The surface this nanobody covered in the models was a patch of the PepSY-like domain-containing protein from Alistipes, where a helix ends, turns through a loop and continues as a strand. CDR2 lay against the helix end and the loop, while CDR3 reached along the strand and hydrogen-bonded to its backbone.

Target sequence: MKKLLFWLLALVSAAAMQACDDHDDDRHLLPHQLPQAVTEFIAQQYPGSRIIGGERERNPLYVLEVDIVDGTALREVRFDAADRWVQTKTEILLSEVPPVVLDALRASQYGTWRIDEVDHYASPAREWYRFELDDPVSGREAEVDMLPDGTLI

Starting nanobody: EVQLVESGGGLVQPGGSLTLSCAASGFTVSTYIMAWYRQAPGKKRELVAGINVGGFTTYMDSVKGRFTISRDNAKNSVYLQMNSLRAEDTAVYYCARADLSLGSGPYDVLSWGQGTLVTVSS

All structures and effects here came from computation, with nothing measured experimentally. Residues are numbered sequentially along each chain, not by an antibody scheme. Each variant was made from the current lead and compared with it, beginning with the starting nanobody.

## Variant 1: positions 33 and 107

Changing I to L at position 33 and Y to S at position 107 greatly reduced predicted binding. In CDR1, I33 had only grazed target G111, whereas Y107 in CDR3 had rested against target T112 and hydrogen-bonded to its backbone. The variant could not be placed reliably. Serine was probably too short to replace the tyrosine, although this pair did not separate the changes.

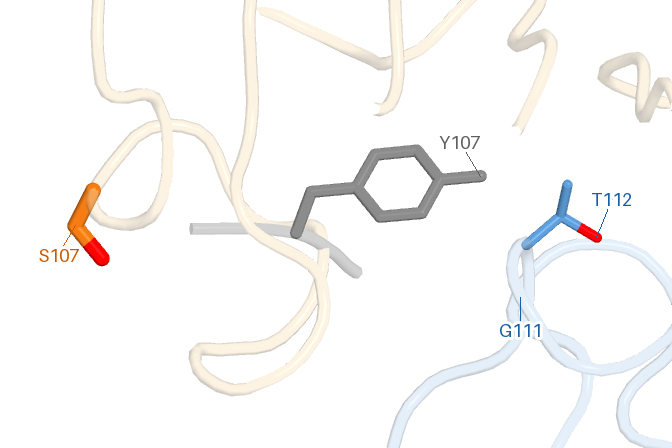
Y to S at position 107, overlaid on the earlier pose near target G111 and T112, with the old side chain gray, the new one orange and target residues blue. In every panel, a dashed line is a polar contact in that particular model; a bond that most other predictions lack is treated as absent in the text.

## Variant 2: position 101

S to T at position 101 was predicted to be tolerated, with no clear gain, and was not kept. This CDR3 residue bonded to target I115 backbone to backbone, which threonine did equally well. Binder G103 gained a hydrogen bond from its backbone to target R114, to little effect.

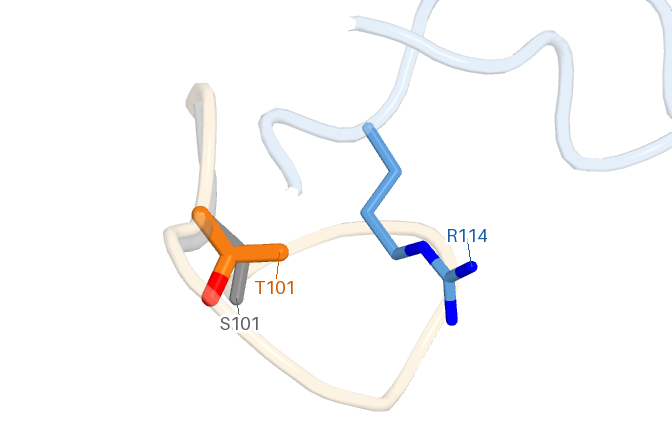
S to T at position 101, beside target R114.

## Variant 3: positions 52 and 100

N to H at position 52, with L to D at position 100, was predicted to be severely damaging. Binder N52 had hydrogen-bonded to the backbone of target R106 and S108, and binder L100 had nestled among target L105, R106, G111 and I115. No dependable pose emerged. Histidine may have crowded the loop, and aspartate would have put a charge in a largely nonpolar site.

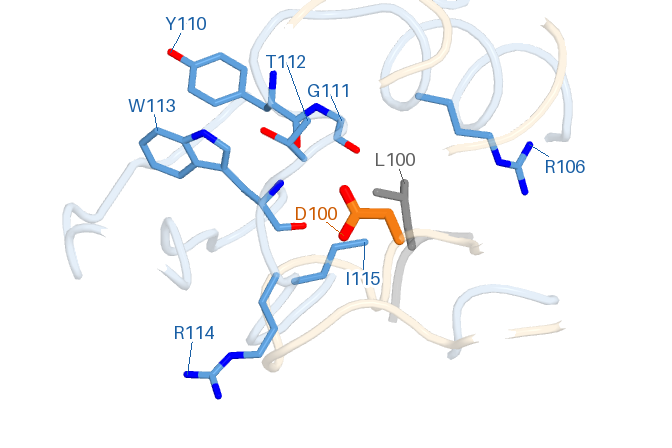
L to D at position 100, overlaid on the earlier pose among target R106, G111 and I115.

## Variant 4: positions 33 and 54

Predicted binding was reduced by I to L at position 33 combined with G to P at position 54. Both original residues had sat at the fringe of the interface, I33 near target G111 and G54 near target R106 and A107. Such light contacts did not explain why the placement became uncertain, but proline may have distorted the CDR2 backbone.

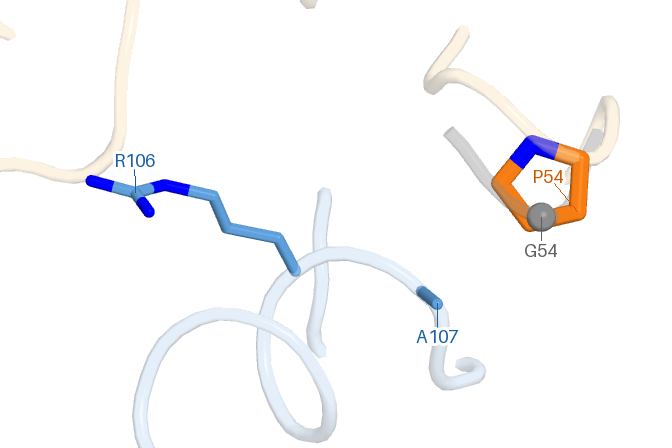
G to P at position 54, near target R106 and A107.

## Variant 5: position 107

On its own, Y to Q at position 107 sharply reduced predicted binding. The tyrosine's packing and hydrogen bond at target T112 gave way to an unreliable pose. Glutamine can also donate hydrogen bonds, so the result suggested that the reach and flat surface of the ring mattered.

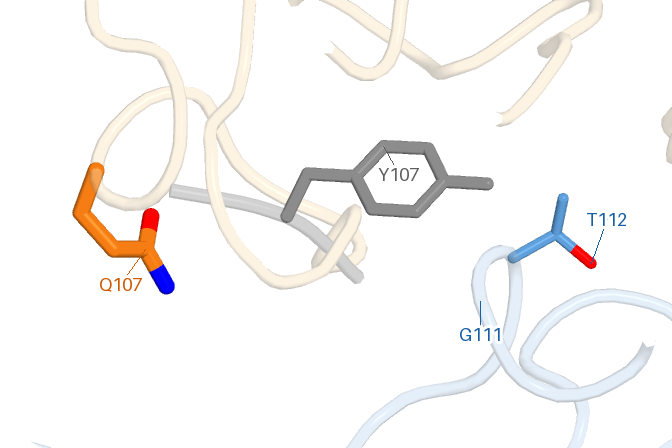
Y to Q at position 107, superimposed on the earlier pose beside target G111 and T112.

## Variant 6: positions 56 and 101

F to Y at position 56 plus S to T at position 101 left predicted binding essentially unchanged. In CDR2, the new tyrosine kept the ring's contacts with target S108 and Q109 and also reached A107. Binder T101 preserved the backbone bond to target I115. Either aromatic ring seemed to suit this polar surface, and the current lead stayed.

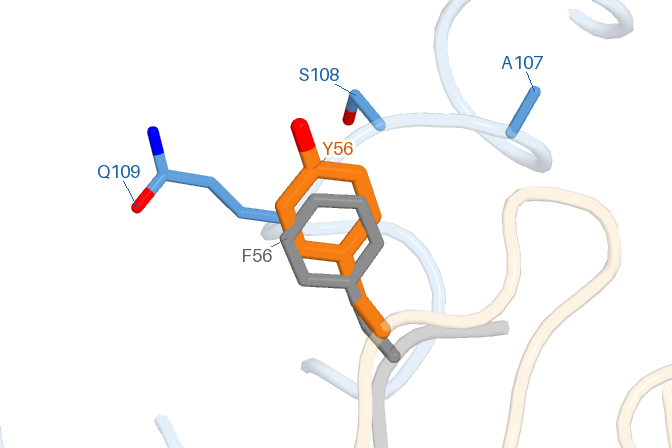
F to Y at position 56, with target A107, S108 and Q109.

## Variant 7: positions 53 and 103

V to A at position 53 and G to N at position 103 were predicted to be tolerated together, without displacing the current lead. The smaller alanine gave up most of valine's contact with target R106 and A107. Binder N103 retained the backbone bond to target I115 and added a hydrogen bond to the backbone of target D116. The loss and gain may have cancelled, or both may have been minor.

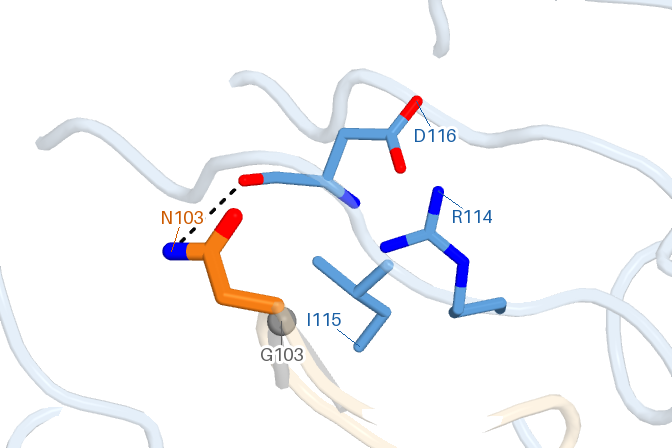
G to N at position 103, alongside target R114, I115 and D116.

## Variant 8: position 102

The single change of L to I at position 102 was predicted to be damaging. This CDR3 leucine had lain against target L94, I115, E117 and V118, and its replacement yielded no trustworthy complex. Isoleucine has the same size and similar hydrophobicity but branches closer to the backbone, so shape was the likely problem.

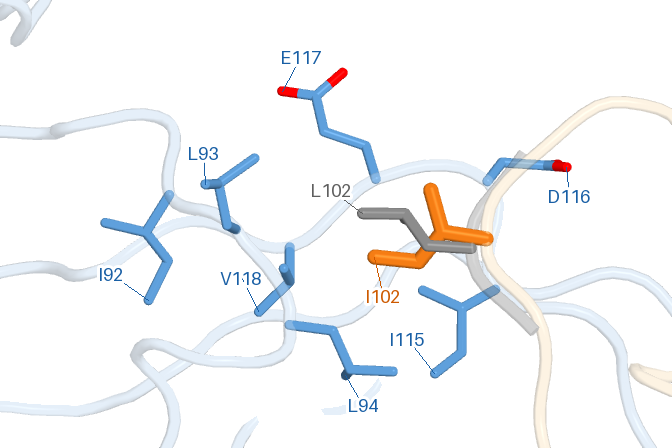
L to I at position 102, among target L94, I115, E117 and V118.

## Variant 9: positions 59 and 100

With Y to V at position 59 and L to E at position 100, predicted binding was strongly reduced. Binder Y59 had merely brushed target V137, while L100 had fitted between the target's helix and strand, against L105 and I115. The new contacts could not be established. As in variant 3, burying an acid was a plausible cause, though neither variant tested that alone.

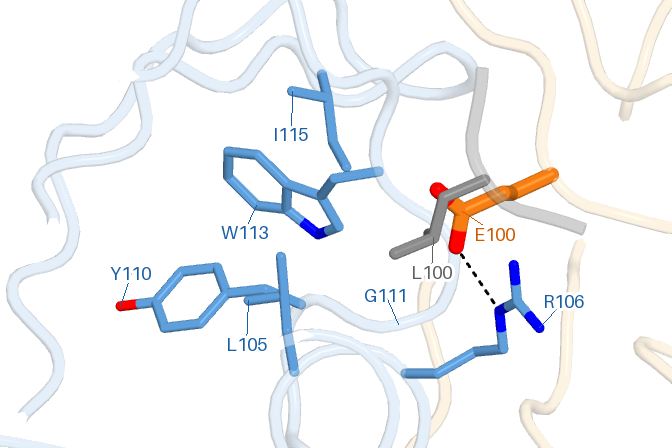
L to E at position 100, with target L105, R106, G111 and I115.

## Variant 10: position 54

G to P at position 54, this time alone, was predicted to be highly damaging. Glycine had made only glancing contact with target R106 and A107, yet the proline variant had no convincing pose. Glycine allows backbone angles that proline cannot adopt, so the change probably disturbed the turn that presents the neighbouring CDR2 residues.

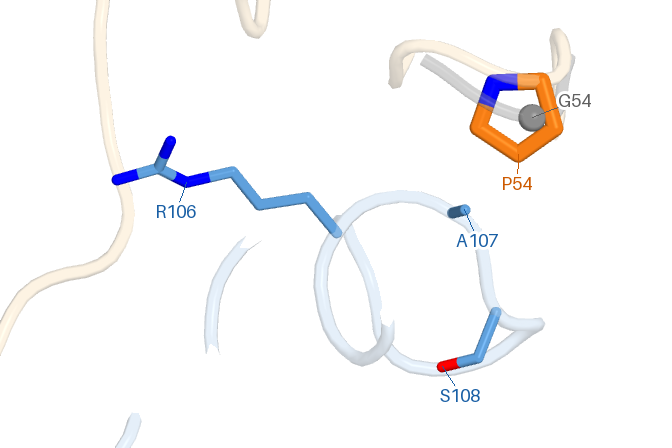
G to P at position 54, next to target R106, A107 and S108.

## Variant 11: positions 54 and 104

Pairing G to Y at position 54 with S to D at position 104 reduced predicted binding by a wide margin. Binder G54 had been close to the end of the target helix, and binder S104 had made no consistent contact. The resulting pose was uncertain. Tyrosine may have lacked room or strained the turn, and a contribution from the aspartate could not be excluded.

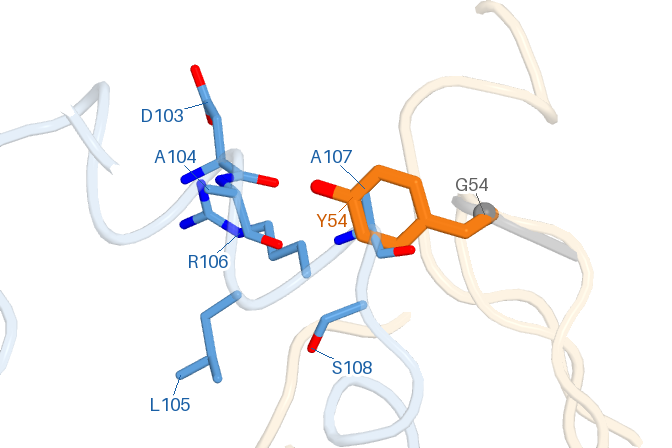
G to Y at position 54, overlaid on the earlier pose against target D103 through S108.

## Variant 12: positions 102 and 106

L to I at position 102 together with P to E at position 106 was predicted to be very damaging. These CDR3 residues had touched separate sites, L102 around target L94 and I115, and P106 at target P136. Neither replacement could be located with confidence. The loss exceeded that from isoleucine alone, suggesting that the proline's ring contact or stiffness was also useful.

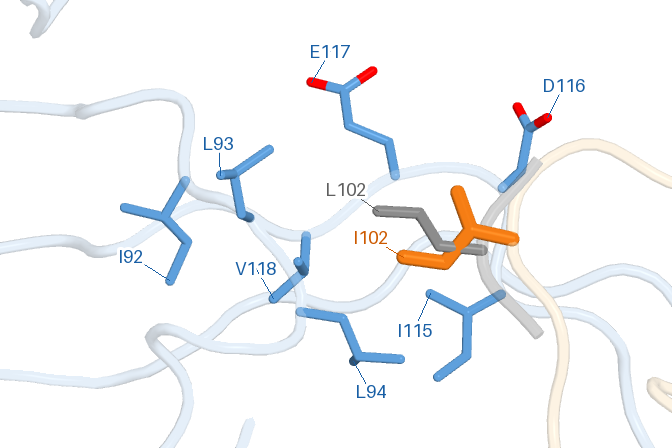
L to I at position 102, near target L94 and I115 through V118.

## Variant 13: positions 52 and 104

After N to K at position 52 and S to W at position 104, predicted binding was much reduced. Binder N52 had been tucked against target G111 and T112 and bonded to the nearby backbone, while binder S104 had no stable partner. The complex was no longer modelled reliably. Lysine, like histidine earlier, may have been too large for that space, though the bulky tryptophan could also have interfered.

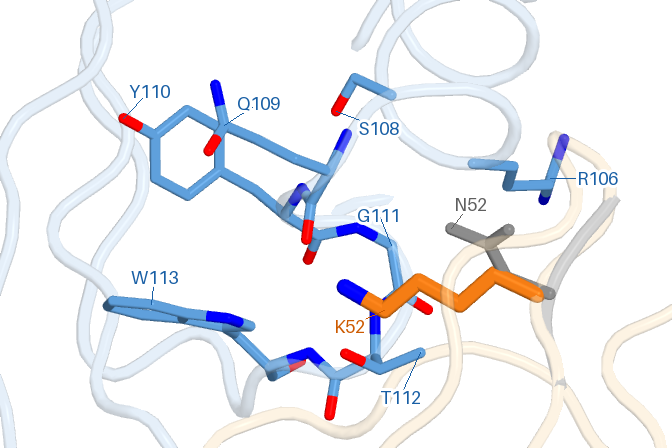
N to K at position 52, laid over the earlier pose beside target R106, S108, G111 and T112.

## Variant 14: positions 33 and 101

Combining I to L at position 33 with S to T at position 101 greatly improved predicted binding, and this variant became the current lead. Where isoleucine had skimmed target G111, leucine packed against target T112. Binder T101 kept its backbone bond to target I115 and now leaned on target R114. Elsewhere, binder F56 picked up target A107, and binder L102 lost target V118.

Threonine alone had made no clear difference, so the leucine appeared necessary for the gain, perhaps by seating the binder more snugly on the loop. Whether it was sufficient remained unknown, since its earlier appearances had been alongside changes at the sensitive positions 107 and 54.

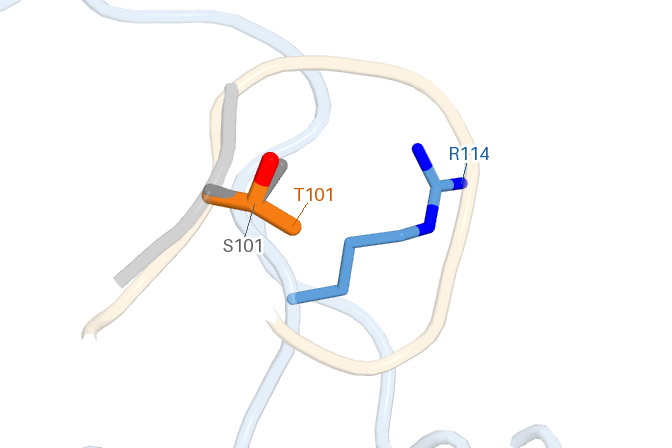
S to T at position 101, shown with target R114.

## Variant 15: position 52

N to S at position 52 was predicted to be advantageous, and it joined L33 and T101 in the current lead. Serine kept contact with target G111 but gave up target T112 and the hydrogen bonds to the backbone of R106 and S108. Binder V53 and F56 also lost touch with target A107. These losses did not explain the improvement. One possibility, consistent with the histidine and lysine variants, was that a smaller residue fitted the loop with less strain.

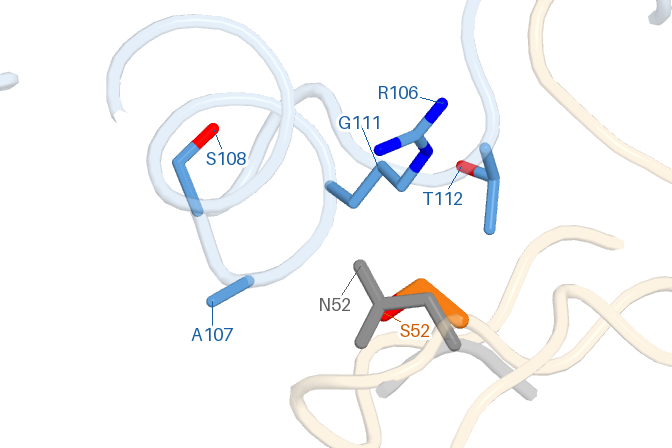
N to S at position 52, with target R106, S108, G111 and T112.

## Variant 16: positions 101 and 102

T to V at position 101 with L to S at position 102 reduced predicted binding, so neither was kept. The backbone bonds from binder positions 101 and 103 to target I115 disappeared. Binder S102 bonded there instead and touched target D116, while V101 moved to target L94 and binder L100 lost target L105. CDR3 appeared to have slipped along the strand, and either change could have been responsible.

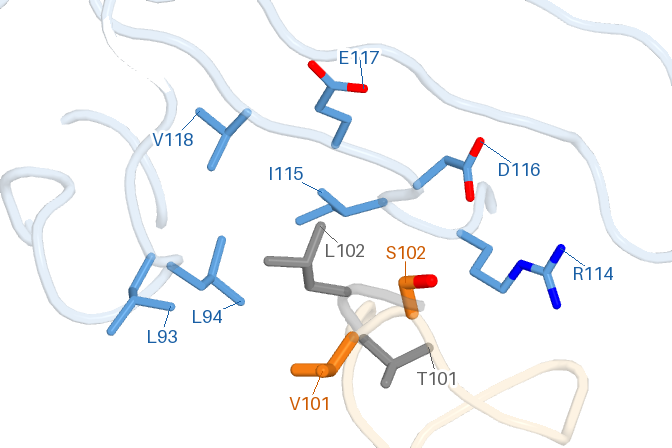
T to V at position 101 and L to S at position 102, near target L94, R114, I115 and D116.

## Variant 17: positions 101 and 102

T to Q at position 101 and L to Q at position 102 left predicted binding about the same, and the current lead was retained. Binder Q101 lost the packing against target R114 but held the backbone bond to I115. Binder Q102 still lay against target I115, and traded packing with target L94 and E117 for hydrogen bonds to the backbone of I92 and L94. Those bonds may have compensated while the strand pairing stayed in place.

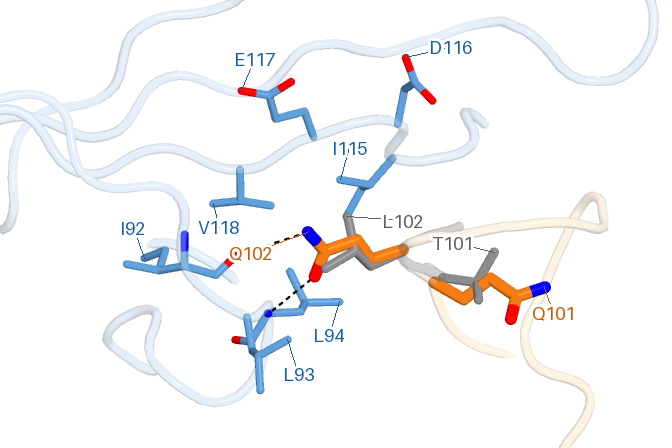
T to Q at position 101 and L to Q at position 102, near target I92, L94, R114 and I115.

## The final design and the target's preferences

The best design was variant 15, carrying I to L at position 33, N to S at position 52 and S to T at position 101. Its predicted binding was greatly improved over the start, although the interface was modelled with only moderate confidence.

Final sequence: EVQLVESGGGLVQPGGSLTLSCAASGFTVSTYLMAWYRQAPGKKRELVAGISVGGFTTYMDSVKGRFTISRDNAKNSVYLQMNSLRAEDTAVYYCARADLTLGSGPYDVLSWGQGTLVTVSS

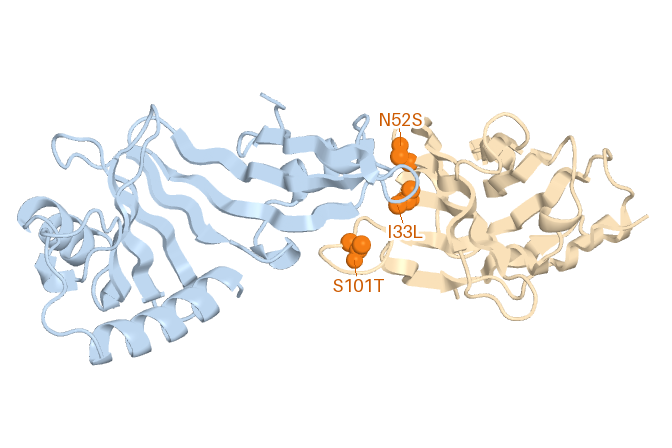
The whole final complex, with the target pale blue, the binder pale orange and the side chains that differ from the start as orange spheres.

The predictions favored a CDR3 whose backbone paired with target I115 through positions 101 and 103. Around that pairing, they favored leucine at 100 between the helix and strand, and tyrosine at 107 against target T112. Leucine at 33 with threonine at 101 gave the largest gain. Position 102 suited leucine, or glutamine when 101 was also glutamine. In CDR2, the preference was for a small serine at 52, glycine at 54 and an aromatic ring at 56.

The final model also had a salt bridge from binder D99 to target R106, binder T58 against target T112, and binder P106 and framework L47 against target P136. Of these binder residues, only P106 was varied.

The predictions argued most directly against proline at 54, isoleucine at 102 and loss of the tyrosine at 107. With less certainty, because the evidence came from paired changes, they also disfavored acids at 100 or 106, large side chains at 52 or 54, and changes that shifted CDR3 along the target strand.